# Minibinder variants against a PARP catalytic domain-containing protein

The target is a PARP catalytic domain-containing protein from Gnathostomata.

Target sequence: MLEEVTSFRSDIRGANMWAEDDLGPGAPPCLQSYIEPVCDQVYRMYHGTTREAAEQIKVSGFKQSSGGMLGRGVYLSRDLEKASRYPLDLPENQRVVLRVKVKVGKVKKIDRQYHPLQKTWHDQGYDTAWCPPGCGMVPSGLEEDCVWDPKRITVIDEICPKTQGAQSARRY

Starting binder sequence: NAALDRILARLVPPEDQEFIRRMRAAYDRGDYDAVEAIHEEWVQYTMREKGMSRAQAQQYMNDANTRVYEAEEADERARRQQ

Predicted structure:
């Protein structure tokens, strides 16, 4: 019974690695990252971090970053591959990914550099800034969210990082 | 701005450099009406001269701006670590 509660970490070669996700049948992967979040809806997102920070987050909740491309807030992605690359300065085997639920509140789309609200969206009454996939702002091309209030974020569980690059390279 | 000029010369095609310089200057002084006007001018130039749709041109322009942004952030990090 308990052995099927969480994602497996020891074997990623099987096609059914993703089947042990117990968030519910039919929950889509991050395929919907190109859709603008709807005000006040709750979405599954991911956060890549260190072991130390993950343990603190589980106990005390998130803390705002001091800055970033979208300013101050908690940086998340609806795309697991995006989150799995963080922190950028650690190798993958030292990264931890948290799955979270986020009540997004009022959302502002920021889809270009030098957008007037790029770092001030919260001052204008928005709760989440959203950077769409493929708009050219994020180098990876993957979706990014910045949530101002950590209390909007609830940790679900921890899973292993997953990036596509290593799998593609070994196929050739 | 000599630092910006070096980054532009290294990372941005010559035809685009002045658009970025102008947008950066307007943004830094808070003149967002000018930012919007320069952005539209650059979009129209890119669509015409490179044969792109508006969506393609905006992607191209964002890619260029992001390369400059990341280069400036990397330089700032290096200065703080000295």
């Amino acid at each position: 019974m308990l052995e099927e509660v969480t994602s497996f970490r020891s074997d990623i070669r099987g096609a059914n690695m993703w089947a042990e996700d117990d968030l519910g049948p039919g929950a889509p992967p991050c395929l919907q990252s190109y859709i603008e979040p709807v005000c006040d809806q709750v979405y599954r997102m991911y956060h890549g971090t260190t072991r130390e920070a993950a343990e603190q987050i589980k106990v005390s909740g998130f803390k705002q970053s001091s800055g970033g491309m979208l300013g101050r807030g908690v940086y998340l992605s609806r795309d697991l591959e995006k989150a799995s690359r963080y922190p950028l300065d650690l190798p993958e085997n030292q990264r931890v990914v948290l799955r979270v639920k986020v009540k997004v509140g009022k959302v502002k789309k920021i889809d270009r550099q030098y957008h007037p609200l790029q770092k001030t969206w919260h001052d204008q009454g928005y709760d989440t800034a959203w950077c769409p996939p493929g708009c050219g702002m994020v180098p990876s091309g993957l979706e990014e969210d910045c949530v101002w209030d950590p209390k909007r974020i609830t940790v679900i569980d921890e899973i292993c990082p997953k990036t596509q690059g290593a799998q593609s390279a070994r196929r050739y | 701005n000599a630092a910006l000029d070096r980054i532009l010369a290294r990372l941005v095609p010559p035809e685009d450099q002045e658009f970025i310089r102008r947008m950066r200057a307007a943004y830094d002084r808070g003149d967002y009406d000018a930012v919007e006007a320069i952005h539209e001018e650059w979009v129209q130039y890119t669509m015409r001269e490179k044969g792109m749709s508006r969506a393609q041109a905006q992607q191209y322009m964002n890619d260029a701006n992001t390369r400059v942004y990341e280069a400036e952030e990397a330089d700032e990090r290096a200065r703080r670590q000295q």

All structures and binding outcomes here come from computation, not measurement.

## Trial 1: Tyrosine in place of Thr66

With tyrosine in place of binder Thr66, predicted affinity worsens. The helix 4 threonine hydrogen-bonds to target Gln113 and the backbone of target Gly136 and Met137, and rests against Met137 and Pro139. The variant has no reliable modelled pose, but its ring is probably too large for a site that suits a short polar side chain.

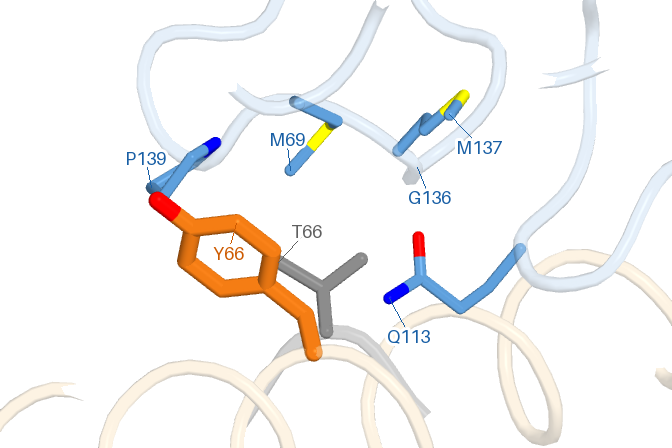
Tyrosine (orange) in place of binder Thr66 (gray), with target Met69, Gln113, Gly136, Met137 and Pro139 in blue. Only one of the repeated predictions is pictured each time, with dashes for its possible hydrogen bonds; the text follows the consensus of the predictions, so the two can differ.

## Trial 2: Aspartate in place of Glu70

The binder bearing aspartate in place of Glu70 is predicted to hold the target less well than the starting design. Glu70, on helix 4, lies against target Pro139. Aspartate keeps the charge but is one carbon shorter and may fall short of the proline, although its placement is uncertain.

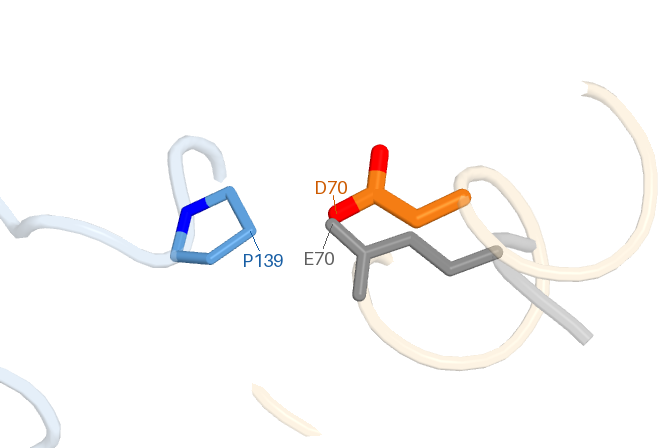
Aspartate in place of Glu70, with target Pro139.

## Trial 3: Arginine in place of Asn62

If arginine stands in place of Asn62, binding is expected to be far poorer. From helix 4, Asn62 hydrogen-bonds to the backbone of target Asp111, Gln113 and Cys135 and fits against Arg112 and Gly136, bridging two target loops. The variant cannot be positioned with confidence, and the long, charged arginine probably cannot reproduce this compact bridge.

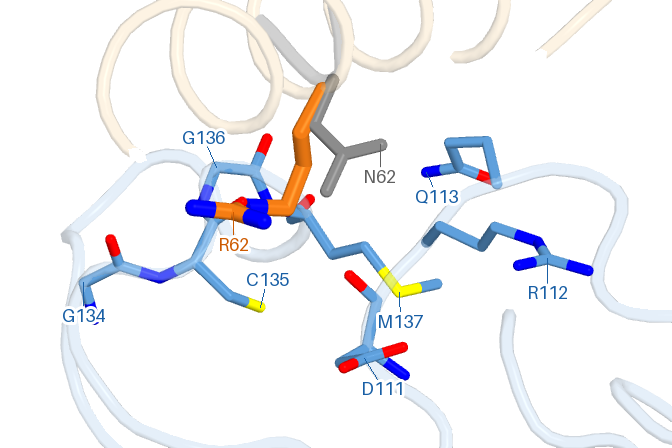
Arginine in place of Asn62, overlaid on the earlier pose, with target Asp111, Arg112, Gln113 and Cys135.

## Trial 4: Glycine in place of Asn65

According to the model, glycine in place of Asn65 likely enhances binding. The helix 4 asparagine leans on target Gln113 and Tyr114, whereas glycine only grazes Gln113. Reduced contact does not itself explain the gain, though removing the side chain may let the helix settle more comfortably against the loop. Gly65 is carried forward in the working design, the best variant so far.

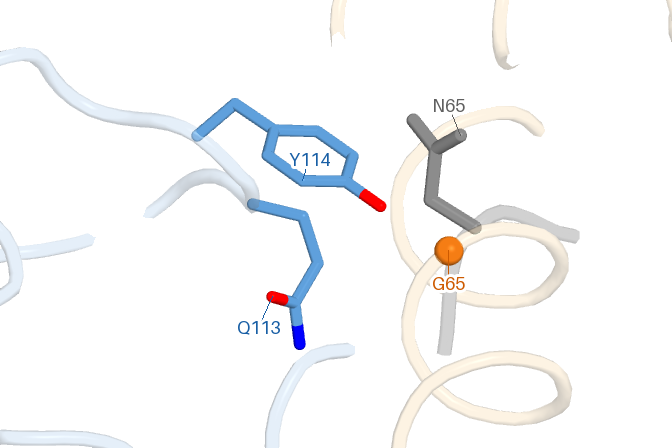
Glycine in place of Asn65, with target Gln113 and Tyr114.

## Trial 5: Phenylalanine in place of Tyr69

With phenylalanine in place of Tyr69, predicted affinity is roughly maintained. In the working design, this helix 4 tyrosine contacts target Met69 and hydrogen-bonds to its backbone. Phenylalanine loses the bond but lies against both Gly68 and Met69 of the target, suggesting that the ring matters more than the hydroxyl. Tyr69 stays.

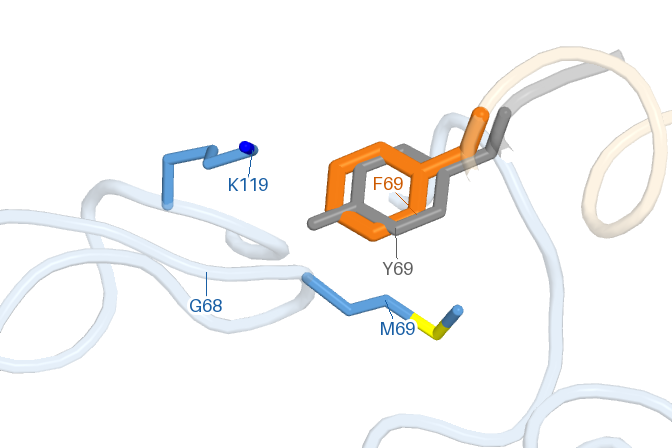
Phenylalanine in place of Tyr69, with target Gly68, Met69 and Lys119.

## Trial 6: Glutamine in place of Asn62

The binder bearing glutamine in place of Asn62 is predicted to bind far more weakly than the working design. Glutamine offers the same amide group as Asn62, which bonds to the backbone of target Asp111, Gln113 and Cys135, yet no dependable pose emerges. The extra carbon plausibly pushes the amide out of register with those partners.

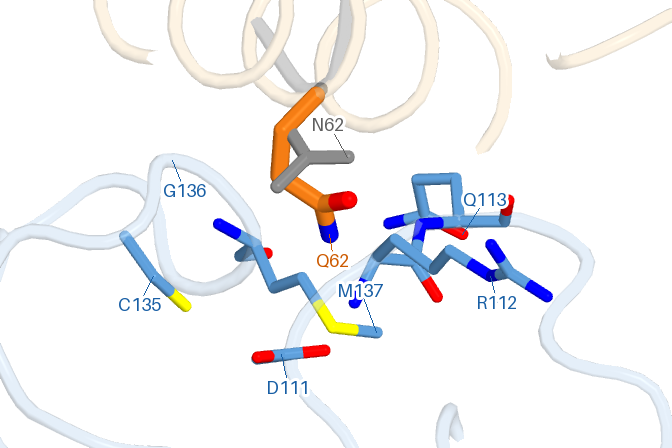
Glutamine in place of Asn62, overlaid on the earlier pose, with target Asp111, Gln113 and Cys135.

## Trial 7: Tyrosine in place of Asn62

If tyrosine is put in place of Asn62, computed binding is much poorer. The model cannot settle how this variant sits. A rigid ring with a distant hydroxyl seems ill suited to replace the close hydrogen bonds that asparagine makes with the target backbone.

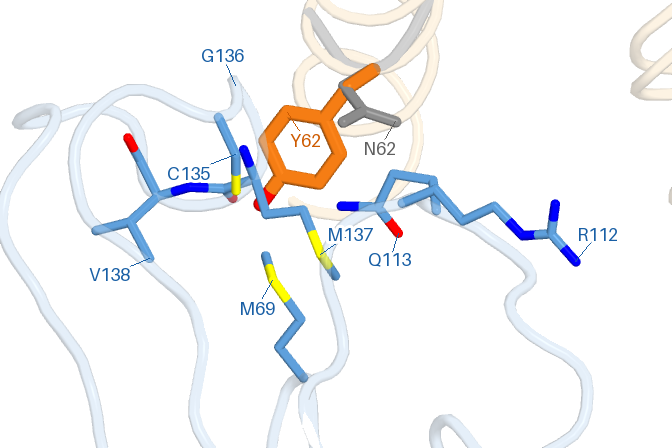
Tyrosine in place of Asn62, overlaid on the earlier pose, with target Arg112, Gln113, Cys135 and Gly136.

## Trial 8: Methionine in place of Tyr69

The model indicates that methionine in place of Tyr69 likely diminishes binding. The new binder side chain still touches target Met69 but lacks the hydrogen bond to its backbone. Since phenylalanine gives up that bond at little cost, the likelier cause is the exchange of a flat ring for a flexible chain.

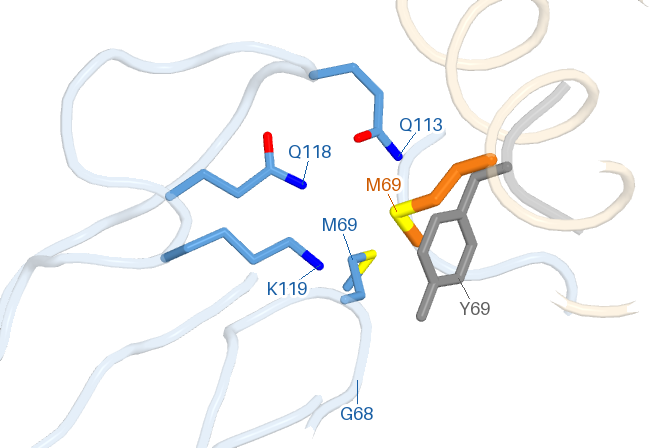
Methionine in place of binder Tyr69, with target Gly68, Met69 and Gln113.

## Trial 9: Leucine in place of Tyr69

With leucine in place of Tyr69, predicted affinity falls sharply. Tyrosine rests on target Met69, while the leucine variant has no trustworthy placement. Taken with phenylalanine and methionine, this suggests that hydrophobicity alone is insufficient and that an aromatic shape fits best.

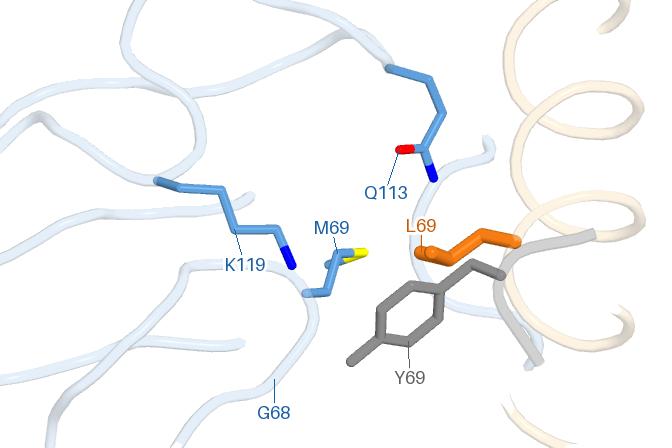
Leucine in place of Tyr69, with target Gly68, Met69, Gln113 and Lys119.

## Trial 10: Proline in place of Asp63

The binder bearing proline in place of Asp63 is expected to bind less well than the working design. Either residue only brushes target Gly136. Elsewhere, binder Arg24 gains contact with target Tyr114, but binder Asn62 loses its hydrogen bond to the backbone of target Gln113. Proline lacks a backbone amide hydrogen and may distort helix 4 beside that asparagine.

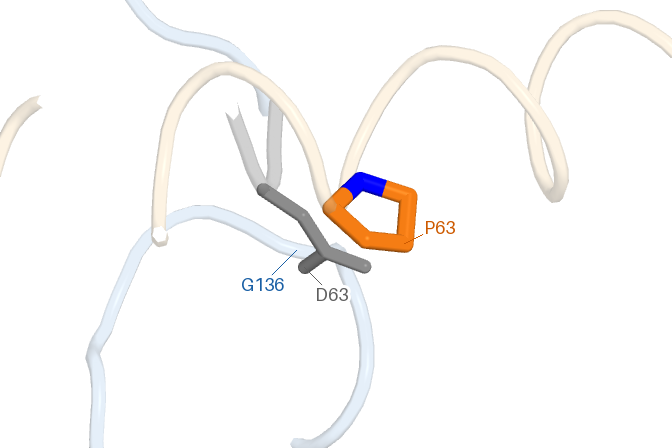
Proline in place of Asp63, with target Gly136.

## Trial 11: Phenylalanine in place of Gly65

If phenylalanine stands in place of Gly65, binding is predicted to be far poorer. Glycine scarcely meets target Gln113, and the variant's contacts cannot be reliably assigned. Glycine, asparagine and phenylalanine fare progressively worse as they grow, which points to limited room here.

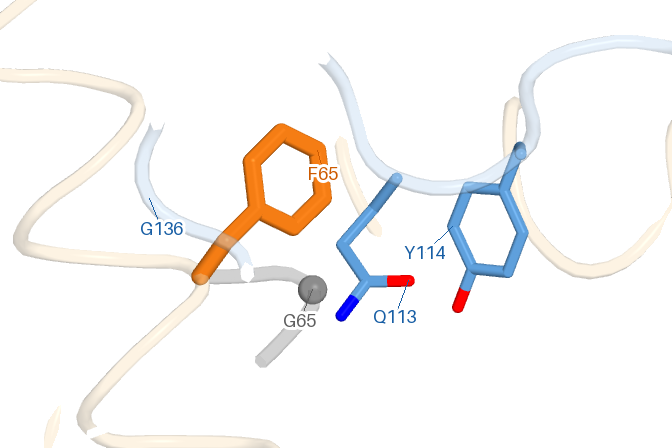
Phenylalanine in place of Gly65, with target Gln113, Tyr114 and Gly136.

## Trial 12: Methionine in place of Thr66

By the model's account, methionine in place of Thr66 likely weakens binding greatly. The resulting pose is uncertain, but methionine has no hydroxyl to take over threonine's hydrogen bonding with target Gln113, Gly136 and Met137. Like tyrosine, it may also be too long for the site.

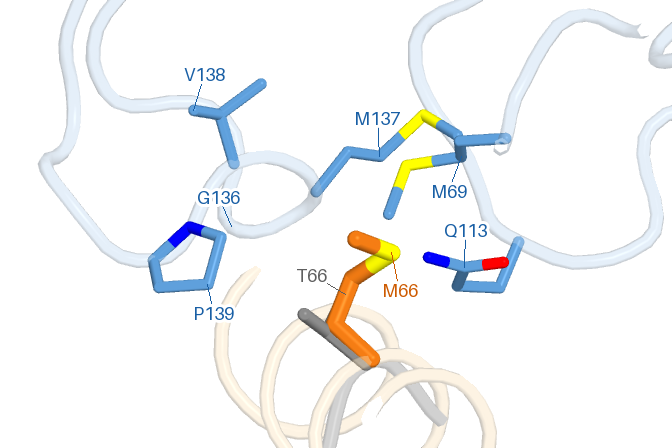
Methionine in place of Thr66, overlaid on the earlier pose, with target Gln113, Gly136, Met137 and Pro139.

## Trial 13: Arginine in place of Gln59

With arginine in place of Gln59, predicted affinity improves. Glutamine on helix 4 touches target Cys135, and arginine extends that contact to target Gly134, while binder Glu36 loses contact with target Pro116. The longer side chain may cover more of the loop, and no salt bridge appears. Arg59 joins the working design.

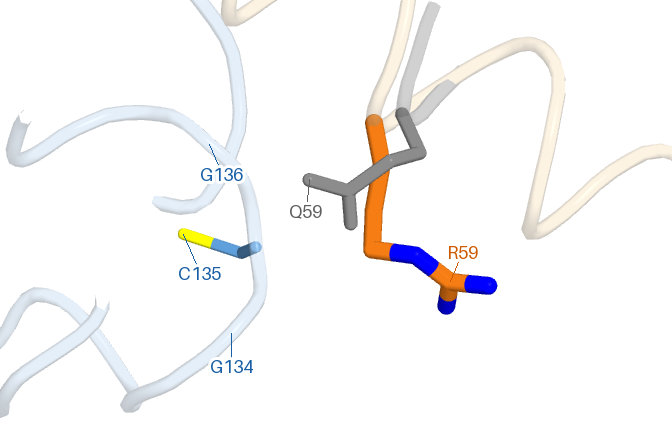
Arginine in place of Gln59, with target Gly134, Cys135 and Gly136.

## Trial 14: Glutamine in place of Asn62, alongside Arg59

The binder bearing glutamine in place of Asn62, now with Arg59 present, is predicted to hold the target far less well than the working design. Asparagine still bridges the target loops in this background, and glutamine again yields no secure pose. The apparent need for a short amide persists.

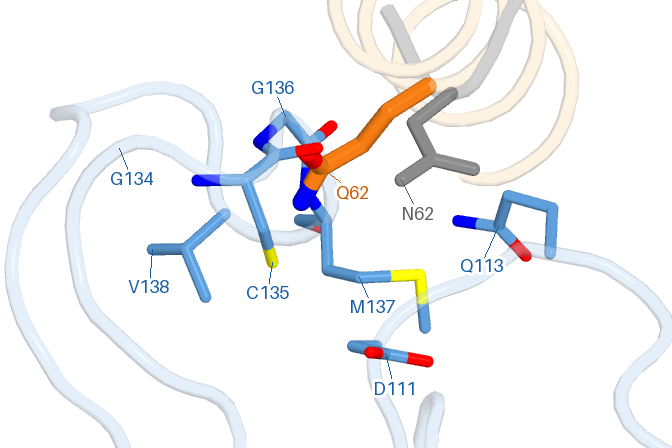
Glutamine in place of Asn62, overlaid on the earlier pose, with target Asp111, Gln113, Gly134 and Cys135.

## Trial 15: Glutamine in place of Asp63

If glutamine is put in place of Asp63, binding is expected to be better. Aspartate hardly reaches target Gly136, whereas glutamine sits against it and the two backbones form a hydrogen bond. Binder Asn62 also gains contact with target Met137. Because the new bond joins main chains, glutamine probably helps indirectly, perhaps by seating the helix more closely. Gln63 is carried forward.

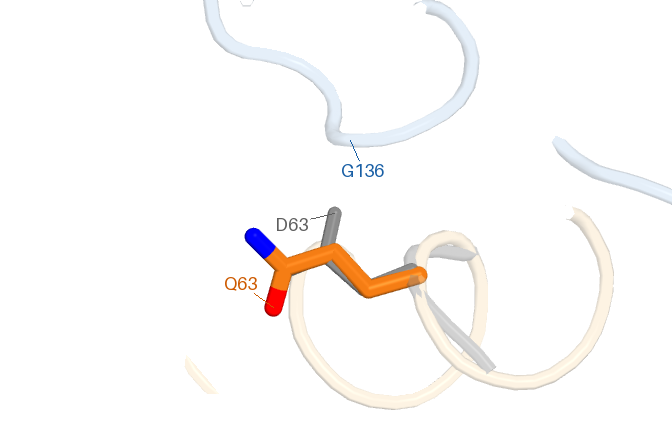
Glutamine in place of Asp63, with target Gly136.

## Trial 16: Isoleucine in place of Glu36

The model suggests that isoleucine in place of Glu36 has little effect on binding. Glu36, on helix 3, forms a salt bridge with target Arg112, while isoleucine only skims target Pro116. The charge pair may add little, as is common for salt bridges exposed to water. The working design keeps Glu36.

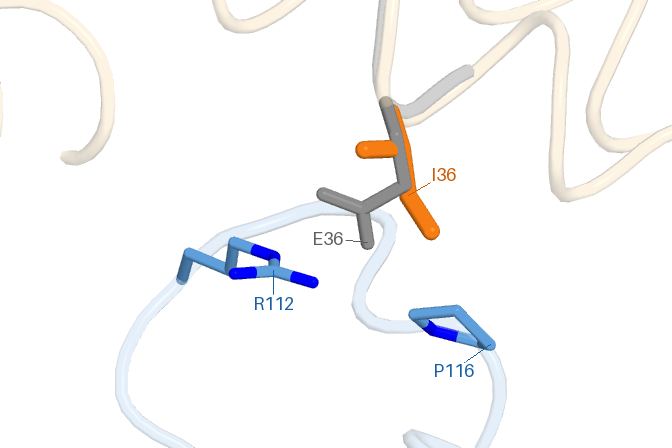
Isoleucine in place of Glu36, with target Arg112 and Pro116.

## Trial 17: Alanine in place of Arg59

With alanine in place of Arg59, predicted affinity is about unchanged. Arginine at this stage rests on target Cys135, and alanine makes only glancing contact with target Gly134, Cys135 and Gly136. The contacts do not explain why both serve when arginine outranks glutamine, and they cast doubt on reach as the reason. Arg59 is retained.

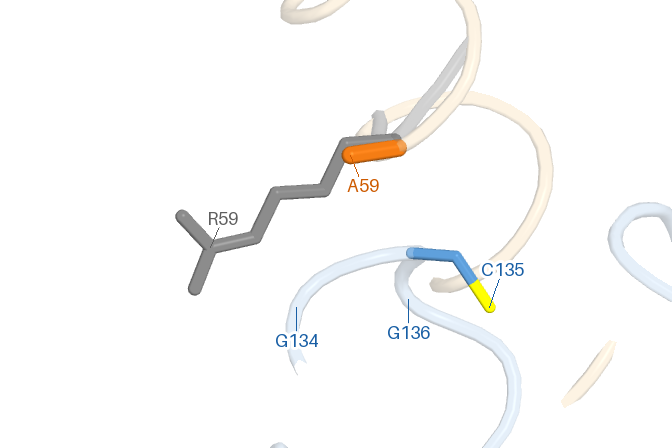
Alanine in place of Arg59, with target Gly134, Cys135 and Gly136.

## Trial 18: Isoleucine in place of Tyr32

The binder bearing isoleucine in place of Tyr32 is predicted to bind about as well as the working design. Either helix 3 side chain lies against target Pro116, although with isoleucine, binder Tyr27 loses its hydrogen bond to the backbone of target His115. A nonpolar contact with the proline appears sufficient. Tyr32 remains.

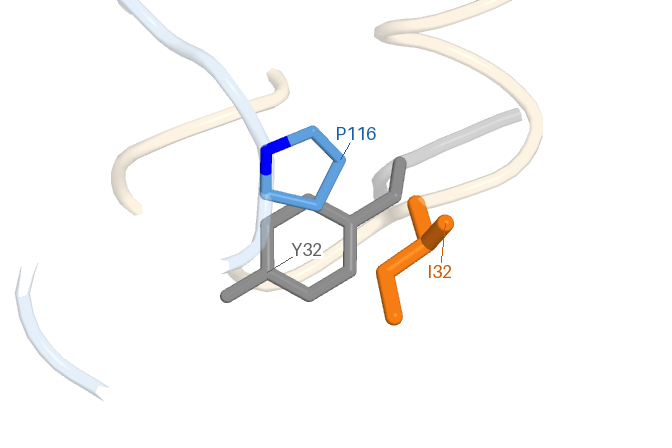
Isoleucine in place of Tyr32, with target Pro116.

## Arg59, Gln63 and Gly65 together

The best design overall carries three mutations: arginine in place of Gln59, glutamine in place of Asp63 and glycine in place of Asn65. Its predicted binding is far better than that of the starting design, and its interface is modelled with confidence.

Final binder sequence: NAALDRILARLVPPEDQEFIRRMRAAYDRGDYDAVEAIHEEWVQYTMREKGMSRAQAQRYMNQAGTRVYEAEEADERARRQQ

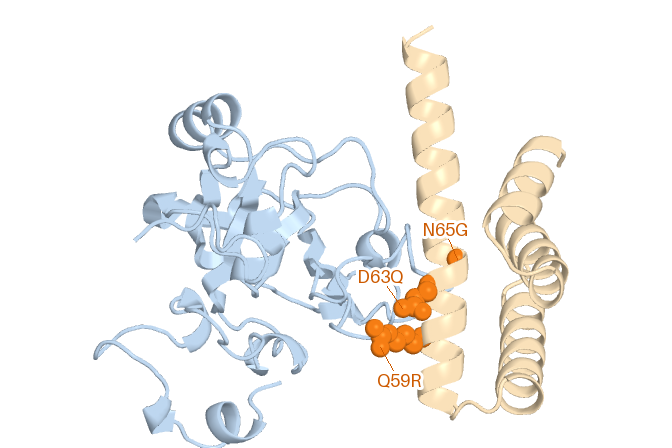
The final complex, with the target in pale blue, the binder in pale orange and side chains that differ from the start as orange spheres.

## What the predictions favor

The target presents loops with accessible backbone, and the predictions favor short polar side chains on binder helix 4 that hydrogen-bond to them. Binder Asn62 engages target Asp111, Gln113 and Cys135, and binder Thr66 engages target Gln113, Gly136 and Met137. Every replacement tried at these positions is larger and ranks lower. Around them, the preferred binder has glutamine at 63, glycine at 65, an aromatic ring at 69 against target Met69, and glutamate over aspartate at 70.

On helix 2, binder Met23, Arg24 and Tyr27 meet target Tyr114, and on helix 3, binder His39 meets target Arg112, though no trial tests these positions. The binder has more latitude at 32 (tyrosine or isoleucine), 36 (glutamate or isoleucine) and 59 (arginine or alanine). The predictions argue against added bulk at 62, 65 or 66, methionine or leucine at 69, and proline at 63.